# Fitting a nanobody to dihydroneopterin aldolase

An exposed β-strand poses a double problem for a binder: its backbone offers hydrogen bonds that demand precise alignment, while the surrounding side chains mix hydrocarbon with charge. The site studied here, on a Bacteroidota dihydroneopterin aldolase, combined such a strand with neighbouring loops and helices. The binder was a 126-residue nanobody. All structures and outcomes were computed, with no laboratory measurement.

Target sequence: MKKISLVLEGMRFFGHYGYYTEERMLLTELKMDLSLDFKIPDKELLNLEDSLNYETIYKLIQSEMKQPEALLENIAKRVLQTIKGFDSRIENCQLTIYKKVQLGGAIQNVALKFGD

Starting nanobody: QVQLVESGGGLVQAGDSLRLSCAASGRTSSIDAMAWFRQAPGKEREFVAAIGRSGRVMYYADSVRGRFTISKDNAKNTVNLRMNSLKSEDTAIYYCAAREDYRDLSVFIAAKYPYWGQGTQVTVSS

Predicted complex (target, then binder):
């Protein structure tokens, strides 16, 4: 079995996210990067089914991101569970969620990395 | 009618970096994906990396993941392959390829690409 890595960078979602009630009253932007591996058969002639449709993966994430959520960890848990459940060939899922924060000058974004 | 021209190949030592470029011309607005394949002497042509029209969806062969980065410069209609930590096993002719129909998501299959460049040689000495 050979492996292919699929990378989706710079996905943007607008929804009611955040720990504080004020954040959930407004649309908040979250950015996401996804990396995953999937197995393909080690054979000369590959079929369309041997590929992994990135558009389907994006739509699964998009559906999950429609729900309001206070905790980014819960977003990641639901997204990773949904992706892994979609296709048994998927391995090594990593999701990075970026949230813009207002800290004194030195930090503009917080990035949370979640695996498998 | 799409023409592809590769550049940037050469002779380097193991551990070096190299940047390949592929310039596309002609009816480039119809291109949905571009890819790099490579062929070492006596071996079949193998998939290296692919990038979609947006520049935000990429596929990598496992053998190059973490060392090679594919990227797109839409202003110049150019796709680049930055190759870091080169190994002797990376020695090959590197080919740029392009396709119009992304709905067939077999981006790692050479037979699905109608447009090809002439190739650029990369040789990694130990």
């Amino acid at each position: 079995m050979k492996k292919i890595s699929l990378v989706l960078e710079g996905m943007r979602f607008f929804g009611h996210y955040g720990y504080y009630t004020e954040e959930r009253m407004l649309l908040t932007e979250l950015k996401m990067d996804l990396s995953l591996d999937f197995k393909i058969p080690d054979k000369e002639l590959l079929n369309l089914e041997d590929s992994l449709n990135y558009e389907t993966i994006y739509k699964l994430i998009q559906s999950e991101m429609k729900q309001p959520e206070a905790l980014l960890e819960n977003i990641a848990k639901r997204v990773l569970q949904t992706i892994k459940g979609f296709d048994s060939r998927i391995e090594n899922c990593q999701l990075t969620i970026y949230k813009k924060v207002q800290l004194g000058g030195a930090i503009q974004n917080v990035a949370l990395k979640f695996g498998d | 009618q799409v023409q592809l021209v590769e550049s940037g190949g050469g002779l380097v030592q193991a551990g070096d970096s190299l940047r390949l470029s592929c310039a596309a011309s002609g009816r480039t607005s119809s291109i949905d994906a571009m890819a790099w394949f490579r062929q070492a002497p006596g071996k079949e042509r193998e998939f290296v990396a692919a990038i979609g029209r947006s520049g935000r969806v990429m596929y990598y062969a496992d053998s190059v993941r973490g060392r090679f980065t594919i990227s797109k410069d839409n202003a110049k209609n150019t796709v680049n392959l930055r190759m870091n930590s080169l190994k002797s096993e990376d020695t090959a002719i590197y080919y740029c390829a392009a396709r119009e129909d992304y709905r067939d998501l077999s981006v790692f299959i050479a037979a699905k690409y109608p447009y090809w460049g002439q190739g650029t040689q990369v040789t990694v000495s130990s």

Numbering runs sequentially along each chain and follows no antibody scheme. Target residues are always identified as such, and all others belong to the nanobody.

Initially, R56 and M58 of CDR2 and framework residues Y60 and D62 paired their backbones with target E9, V7, S5 and K3, respectively. Y59 lay against target I4, L6 and F38, while CDR3 reached across to target L46, L48, S51 and Y54. Each design was made from, and compared with, the best so far, called the parent sequence.

## Design 1

The combination M58->R/Y59->Q/Y102->R/L105->F ranked lower than the starting sequence. R58 kept the backbone pairing and formed a salt bridge with target E9, and F105 extended its packing to target E55. However, Q59 lost contact with target F38 and the hydrogen bond to the backbone of target L52, while R102 gave up packing on target Y54. The lost aromatic contacts may have outweighed the gains, although no substitution was tested separately.

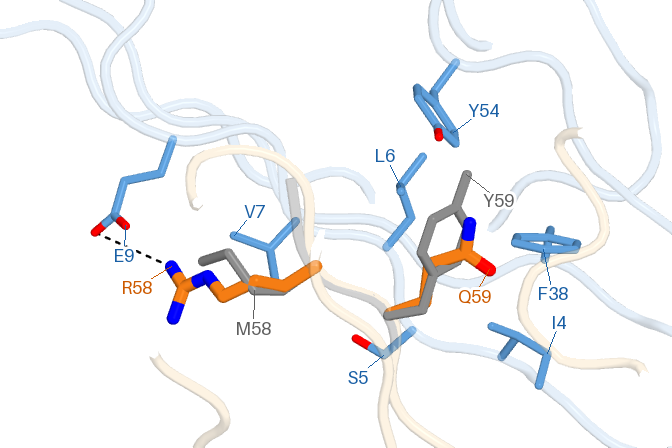
Y59->Q and M58->R near target I4, L6, V7, E9 and F38, with old side chains gray, new ones orange and target residues blue. Only one of the repeated predictions is pictured each time, with dashes for its possible hydrogen bonds; only those that persist from model to model count as bonds in the text.

## Design 2

D104->G was predicted to destabilize the complex. The aspartate had rested on target L48, whereas glycine only grazed target residues 51–54. Neighbouring L105 also lost its backbone hydrogen bond to target S51 and its packing on target Y54, suggesting that the substitution disturbed this version of CDR3.

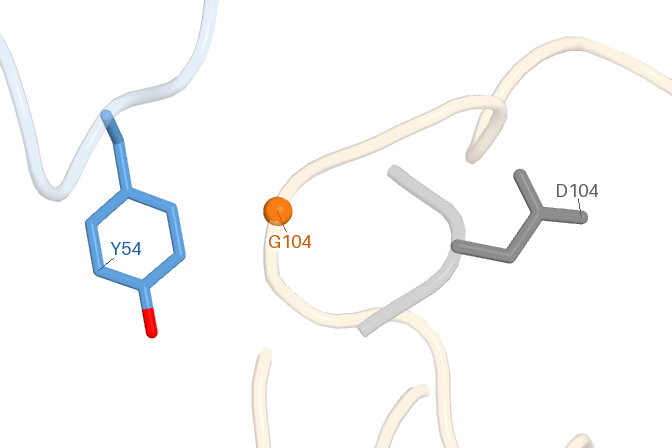
D104->G near target Y54, with the old binder superimposed on the new pose.

## Design 3

V57->T/Y102->W/D104->N/I109->P ranked far lower. In the parent sequence, V57 and Y102 had met target Y54, D104 target L48, and I109 target L46. No reliable arrangement emerged for the variant, so new contacts could not be assessed. Threonine adds polarity and proline restricts the backbone, but neither could be singled out.

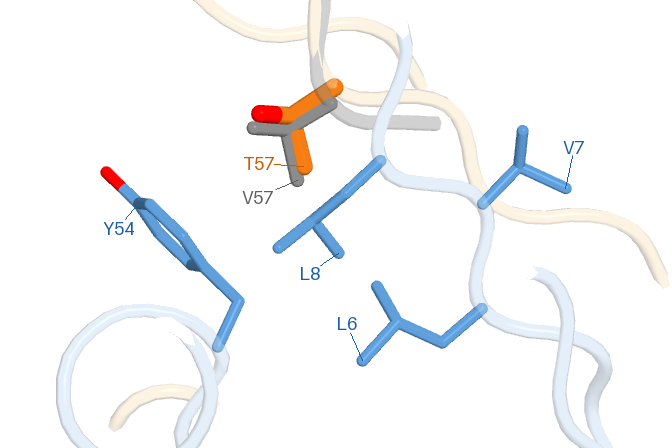
V57->T near target L6, V7, L8 and Y54, overlaid on the parent's pose.

## Design 4

With Y59->L/L105->D/F108->D, the complex was predicted to be greatly destabilized, and its geometry became uncertain. F108 had packed against target I4, F38, I40, L46 and S51, and L105 against target N53 and Y54. Carboxylates are costly to strip of water, so aspartates plausibly suited these surfaces poorly. Leucine at 59 also removed tyrosine's ring and hydroxyl.

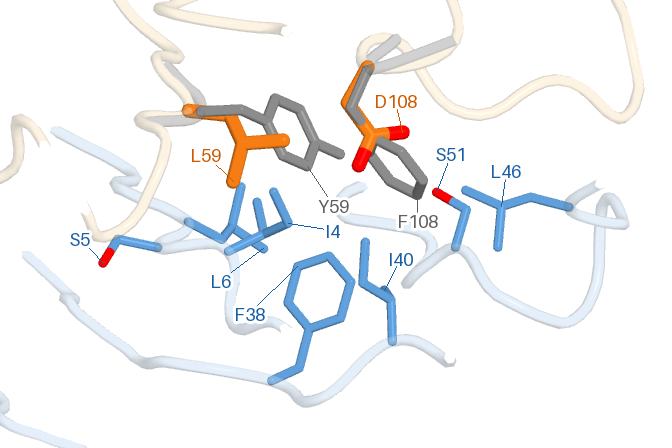
Y59->L and F108->D near target I4, L6, F38, I40 and L46, overlaid on the parent's pose.

## Design 5

Y102->I left the ranking essentially unchanged, and the parent sequence was retained. Isoleucine only brushed target Y54, where tyrosine had packed, and Y59 lost its hydrogen bond to target L52. Neither interaction appeared essential in this setting.

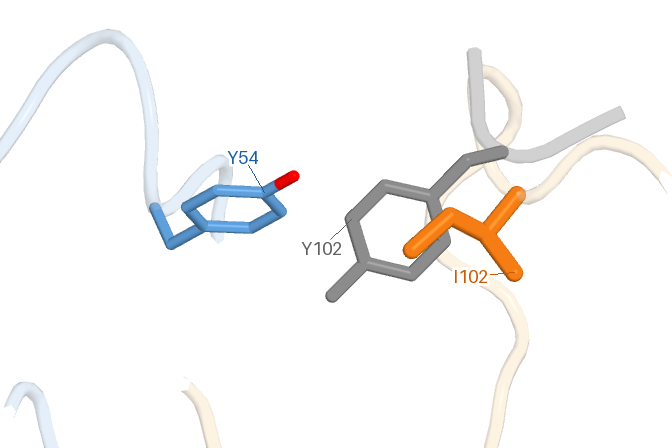
Y102->I beside target Y54.

## Design 6

R56->E/Y102->T/S106->N/I109->L ranked far lower and yielded no dependable pose. R56 had paired with target E9 through its backbone, a bond glutamate could also make, but the substitution risked bringing two negative charges together. The other positions had lain near target Y54, L48, S51 and L46. Repulsion was therefore only one possible explanation.

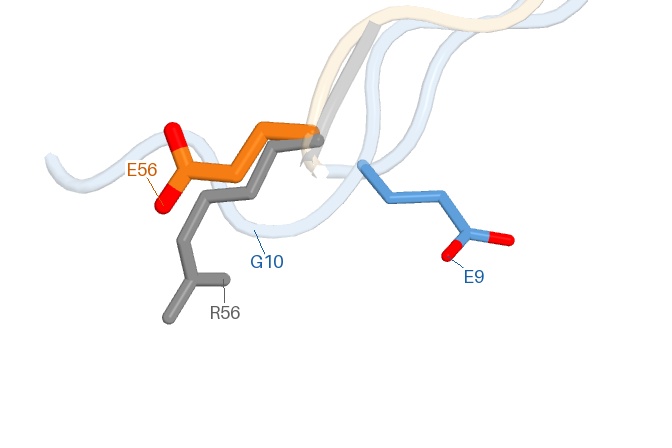
R56->E near target E9 and G10.

## Design 7

Strong destabilization was predicted for V57->K/S106->G/I109->P. The variant could not be placed on the target with confidence. Lysine introduced charge where valine had packed on target Y54, glycine may have loosened CDR3, and proline replaced the side chain touching target L46. Design 3 had also altered V57 and introduced P109, so their effects remained entangled.

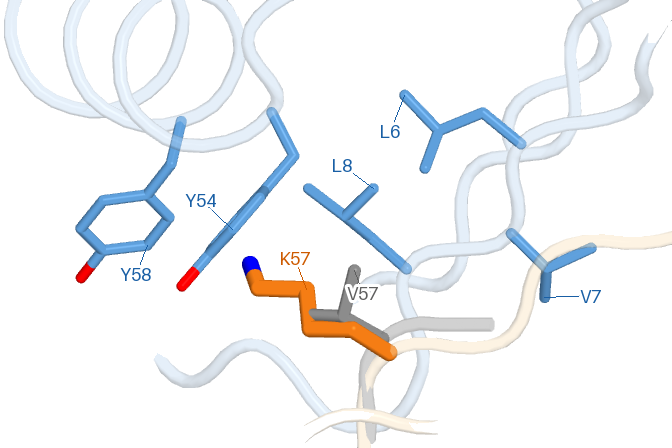
V57->K near target L6, V7, L8, Y54 and Y58, overlaid on the parent's pose.

## Design 8

G52->Q was predicted to stabilize the complex, and this design became the parent sequence. Glycine had made no persistent contact, whereas glutamine reached from CDR2 to pack against target Y54. Its methylene groups and flat amide suit the surface of an aromatic ring. The added contact probably explained the gain, which came despite the loss of the hydrogen bond from Y59 to target L52.

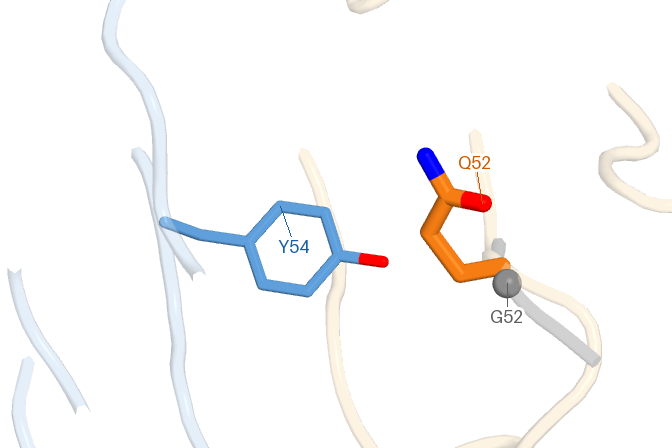
G52->Q beside target Y54.

## Design 9

F108->S ranked lower than the new parent sequence. Phenylalanine had covered the patch formed by target I4, F38, I40, L46 and S51, but serine scarcely reached target I4 and I40. L105 also lost its backbone bond to target S51 and its packing on target Y54, although Y102 now packed on that ring. A small polar side chain apparently left too much hydrophobic surface uncovered.

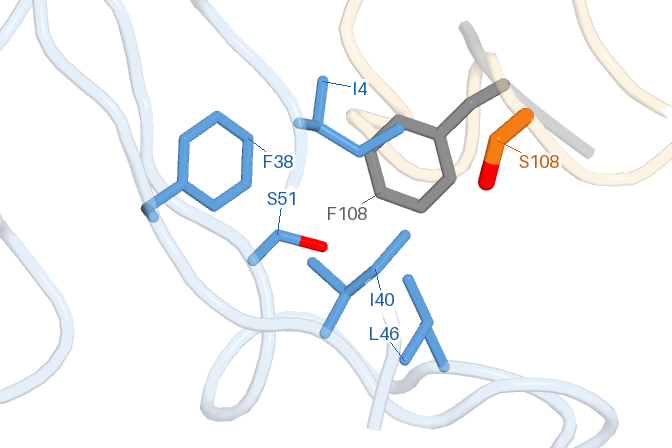
F108->S facing target I4, F38, I40, L46 and S51.

## Design 10

I109->N made no appreciable difference to predicted stability and was not kept. Packing on target L46 gave way to glancing contact with target E44 and L46. Unlike its neighbour at 108, this position tolerated a polar residue, suggesting a peripheral role.

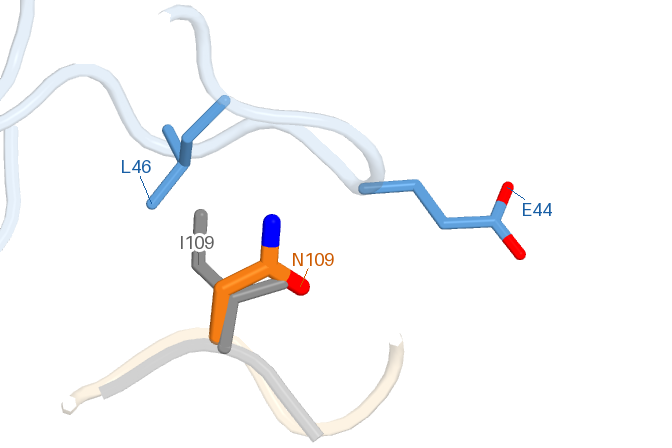
I109->N near target E44 and L46.

## Design 11

Y59->D was predicted to destabilize the complex severely, leaving no trustworthy pose. Tyrosine had packed against target I4, L6 and F38. Aspartate is much shorter and would present a charge to these nonpolar side chains. Because the substitution stood alone, it gave direct evidence that the predicted interface was sensitive to position 59.

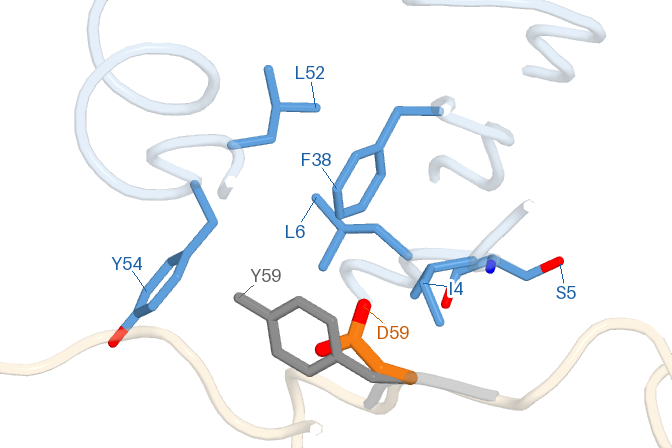
Y59->D near target I4, L6, F38, L52 and Y54, overlaid on the parent's pose.

## Design 12

L105->S/S106->A/V107->T ranked higher and was carried forward with Q52. S105 gave up leucine's packing on target N53 and Y54 but preserved the backbone hydrogen bond to target S51. A106 made only faint contacts, and T107 had no lasting ones. Elsewhere, Y59 regained its hydrogen bond to target L52, and D104 packed on target L48. The loop may have seated more comfortably, but the credit belonged to the group.

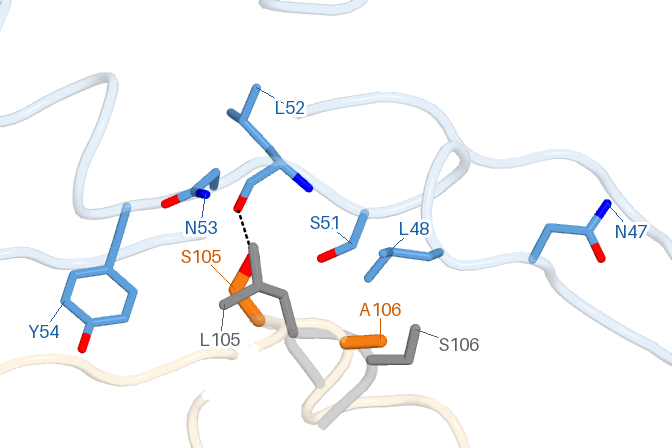
L105->S and S106->A near target N47, L48, S51, N53 and Y54.

## Design 13

R56->V/Y59->L/S105->G ranked far lower. V56 maintained backbone pairing with target E9 and added packing there. L59 still touched target I4, L6 and F38 but, lacking a hydroxyl, lost the bond to target L52. G105 lost its backbone bond to target S51, which D104 took up. With so much preserved, the contacts did not fully explain the size of the drop.

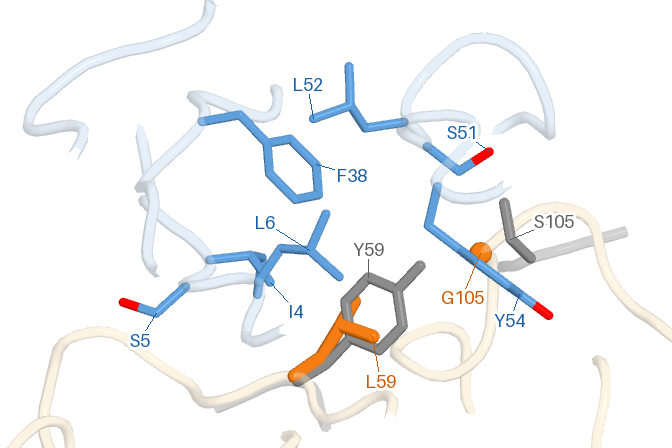
Y59->L and S105->G near target I4, L6, F38, S51 and L52.

## Design 14

D32->E/Y102->D/D104->G/F108->L was predicted to stabilize the complex and supplied the next parent sequence. L108 reached the same target residues as phenylalanine, so an aliphatic side chain could cover this patch. G104 relinquished its packing on target L48, but S105 and I109 now packed there, and Y59 gained contact with target Y54. Against these gains, S105 lost its bond to target S51 and D102 approached the like charge of target E55. E32, in CDR1, stayed away from the interface.

Repacking of CDR3 plausibly explained the improvement, though no substitution was isolated. D104->G had ranked lower by itself in design 2, so its effect either depended on its neighbours or was outweighed here.

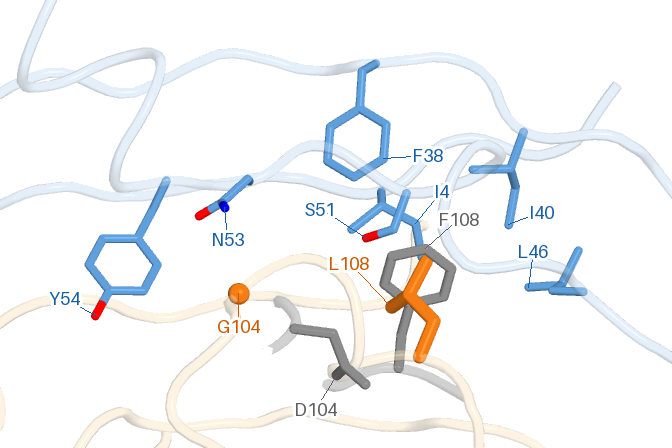
F108->L and D104->G near target I4, F38, I40, L46, S51 and Y54.

## Design 15

D102->N ranked level with the parent sequence, which remained in place. The neutral amide removed the like-charge pairing with target E55 and only skimmed target Y54 and E55. Any repulsion had probably been weak, as expected for charges screened by water.

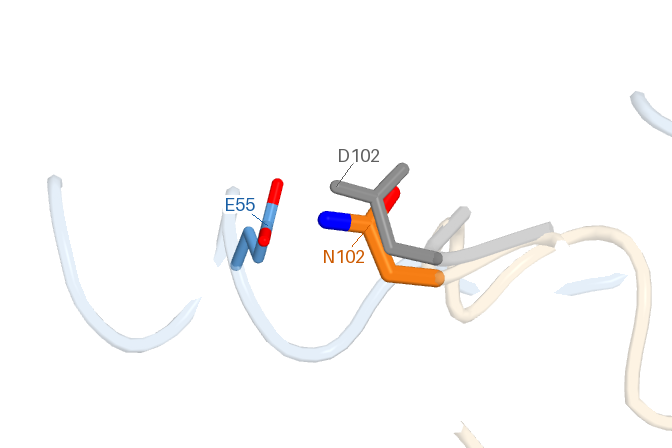
D102->N beside target E55.

## Design 16

For M58->I/Y59->F/G104->R/S105->L, a large destabilization was predicted. I58 retained the backbone bond to target V7 but lost methionine's packing on target V7 and E9. F59 preserved the ring contacts while forfeiting hydrogen bonds to the backbone of target L52 and Y54. R104 found no stable partner, and L105 packed on target residues 51–53 instead of target L48. L108 also lost target L46, and K112 lost target L48. The penalty could have arisen in either CDR2 or CDR3.

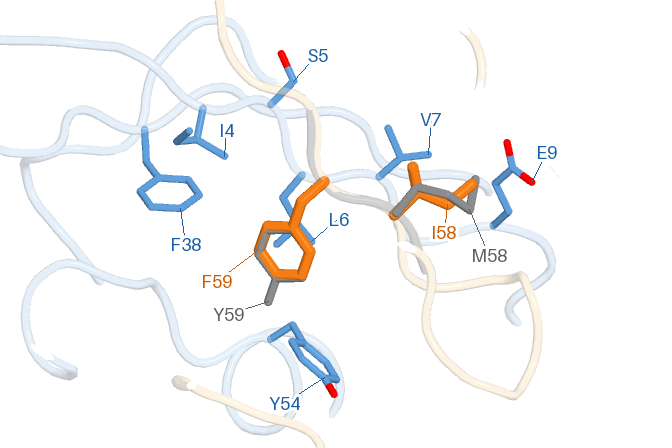
Y59->F and M58->I near target I4, L6, V7, E9, F38 and Y54.

## Design 17

Q52->K/G104->M/S105->I/L108->Y ranked far lower. K52 still packed on target Y54 but lacked the hydrogen bond that glutamine made to it in the parent sequence. M104 gained contact with target N53, and I105 spread across target L46, N47, L48 and S51. Yet Y108 missed target F38 and S51, while Y59 lost target F38 and both of its hydrogen bonds to the target backbone. The bulkier CDR3 may have displaced these central contacts.

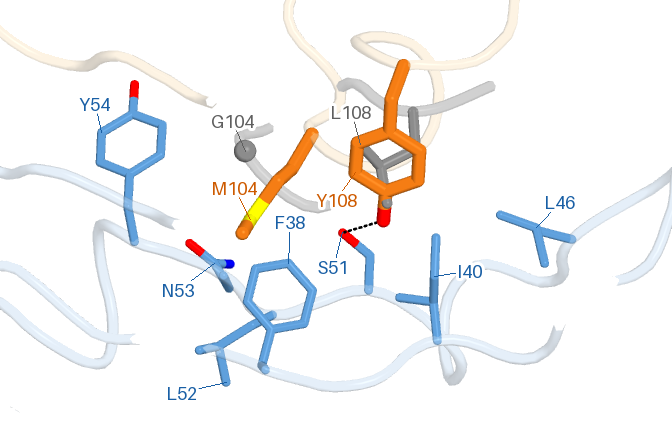
L108->Y and G104->M near target F38, I40, L46, S51 and N53.

## Design 18

M58->W/Y59->W/R103->I was predicted to destabilize the complex greatly, and no credible arrangement was found. R103 had only brushed target L48, whereas M58 and Y59 had fitted closely along the target strand. Adjacent tryptophans may have been too bulky to preserve that fit, although the cause remained unresolved.

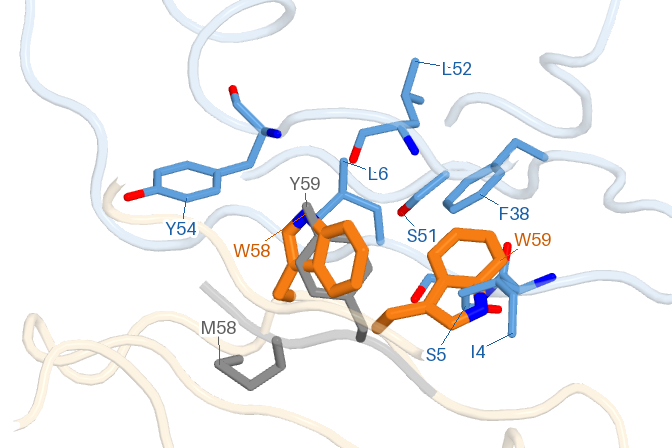
Y59->W and M58->W near target I4, L6, F38, L52 and Y54, overlaid on the parent's pose.

## What the predictions favored

Design 14 was the best overall, ranking far higher than the start with a confidently modelled interface. It carried D32->E/G52->Q/Y102->D/D104->G/L105->S/S106->A/V107->T/F108->L.

Final nanobody: QVQLVESGGGLVQAGDSLRLSCAASGRTSSIEAMAWFRQAPGKEREFVAAIQRSGRVMYYADSVRGRFTISKDNAKNTVNLRMNSLKSEDTAIYYCAAREDDRGSATLIAAKYPYWGQGTQVTVSS

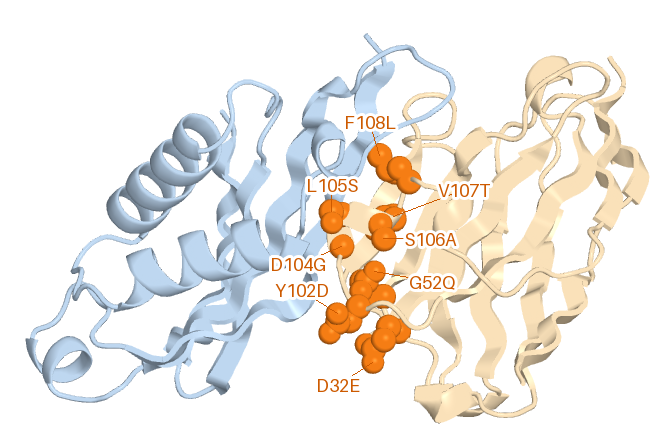
The final complex, with the target pale blue, the nanobody pale orange and side chains differing from the start shown as orange spheres.

The predictions favored a binder that paired its backbone at positions 56, 58, 60 and 62 with the target strand and covered the adjoining hydrophobic surface. Position 59 was best served by tyrosine, whose ring met target I4, L6 and F38 and whose hydroxyl could reach the target backbone. Every design replacing it ranked lower, although only aspartate was tested alone. Position 108 called for a substantial nonpolar side chain, leucine or phenylalanine, against target I4, F38, I40 and L46. Glutamine at 52 added packing and a hydrogen bond at target Y54.

Small residues at 104–106 suited the final loop as a group, while positions 102 and 109 tolerated the single substitutions tried. The clearest things to avoid were a short, charged residue at 59 and a small polar one at 108. More tentatively, the predictions discouraged replacing V57 or M58 and adding bulk at 104 and 105 together.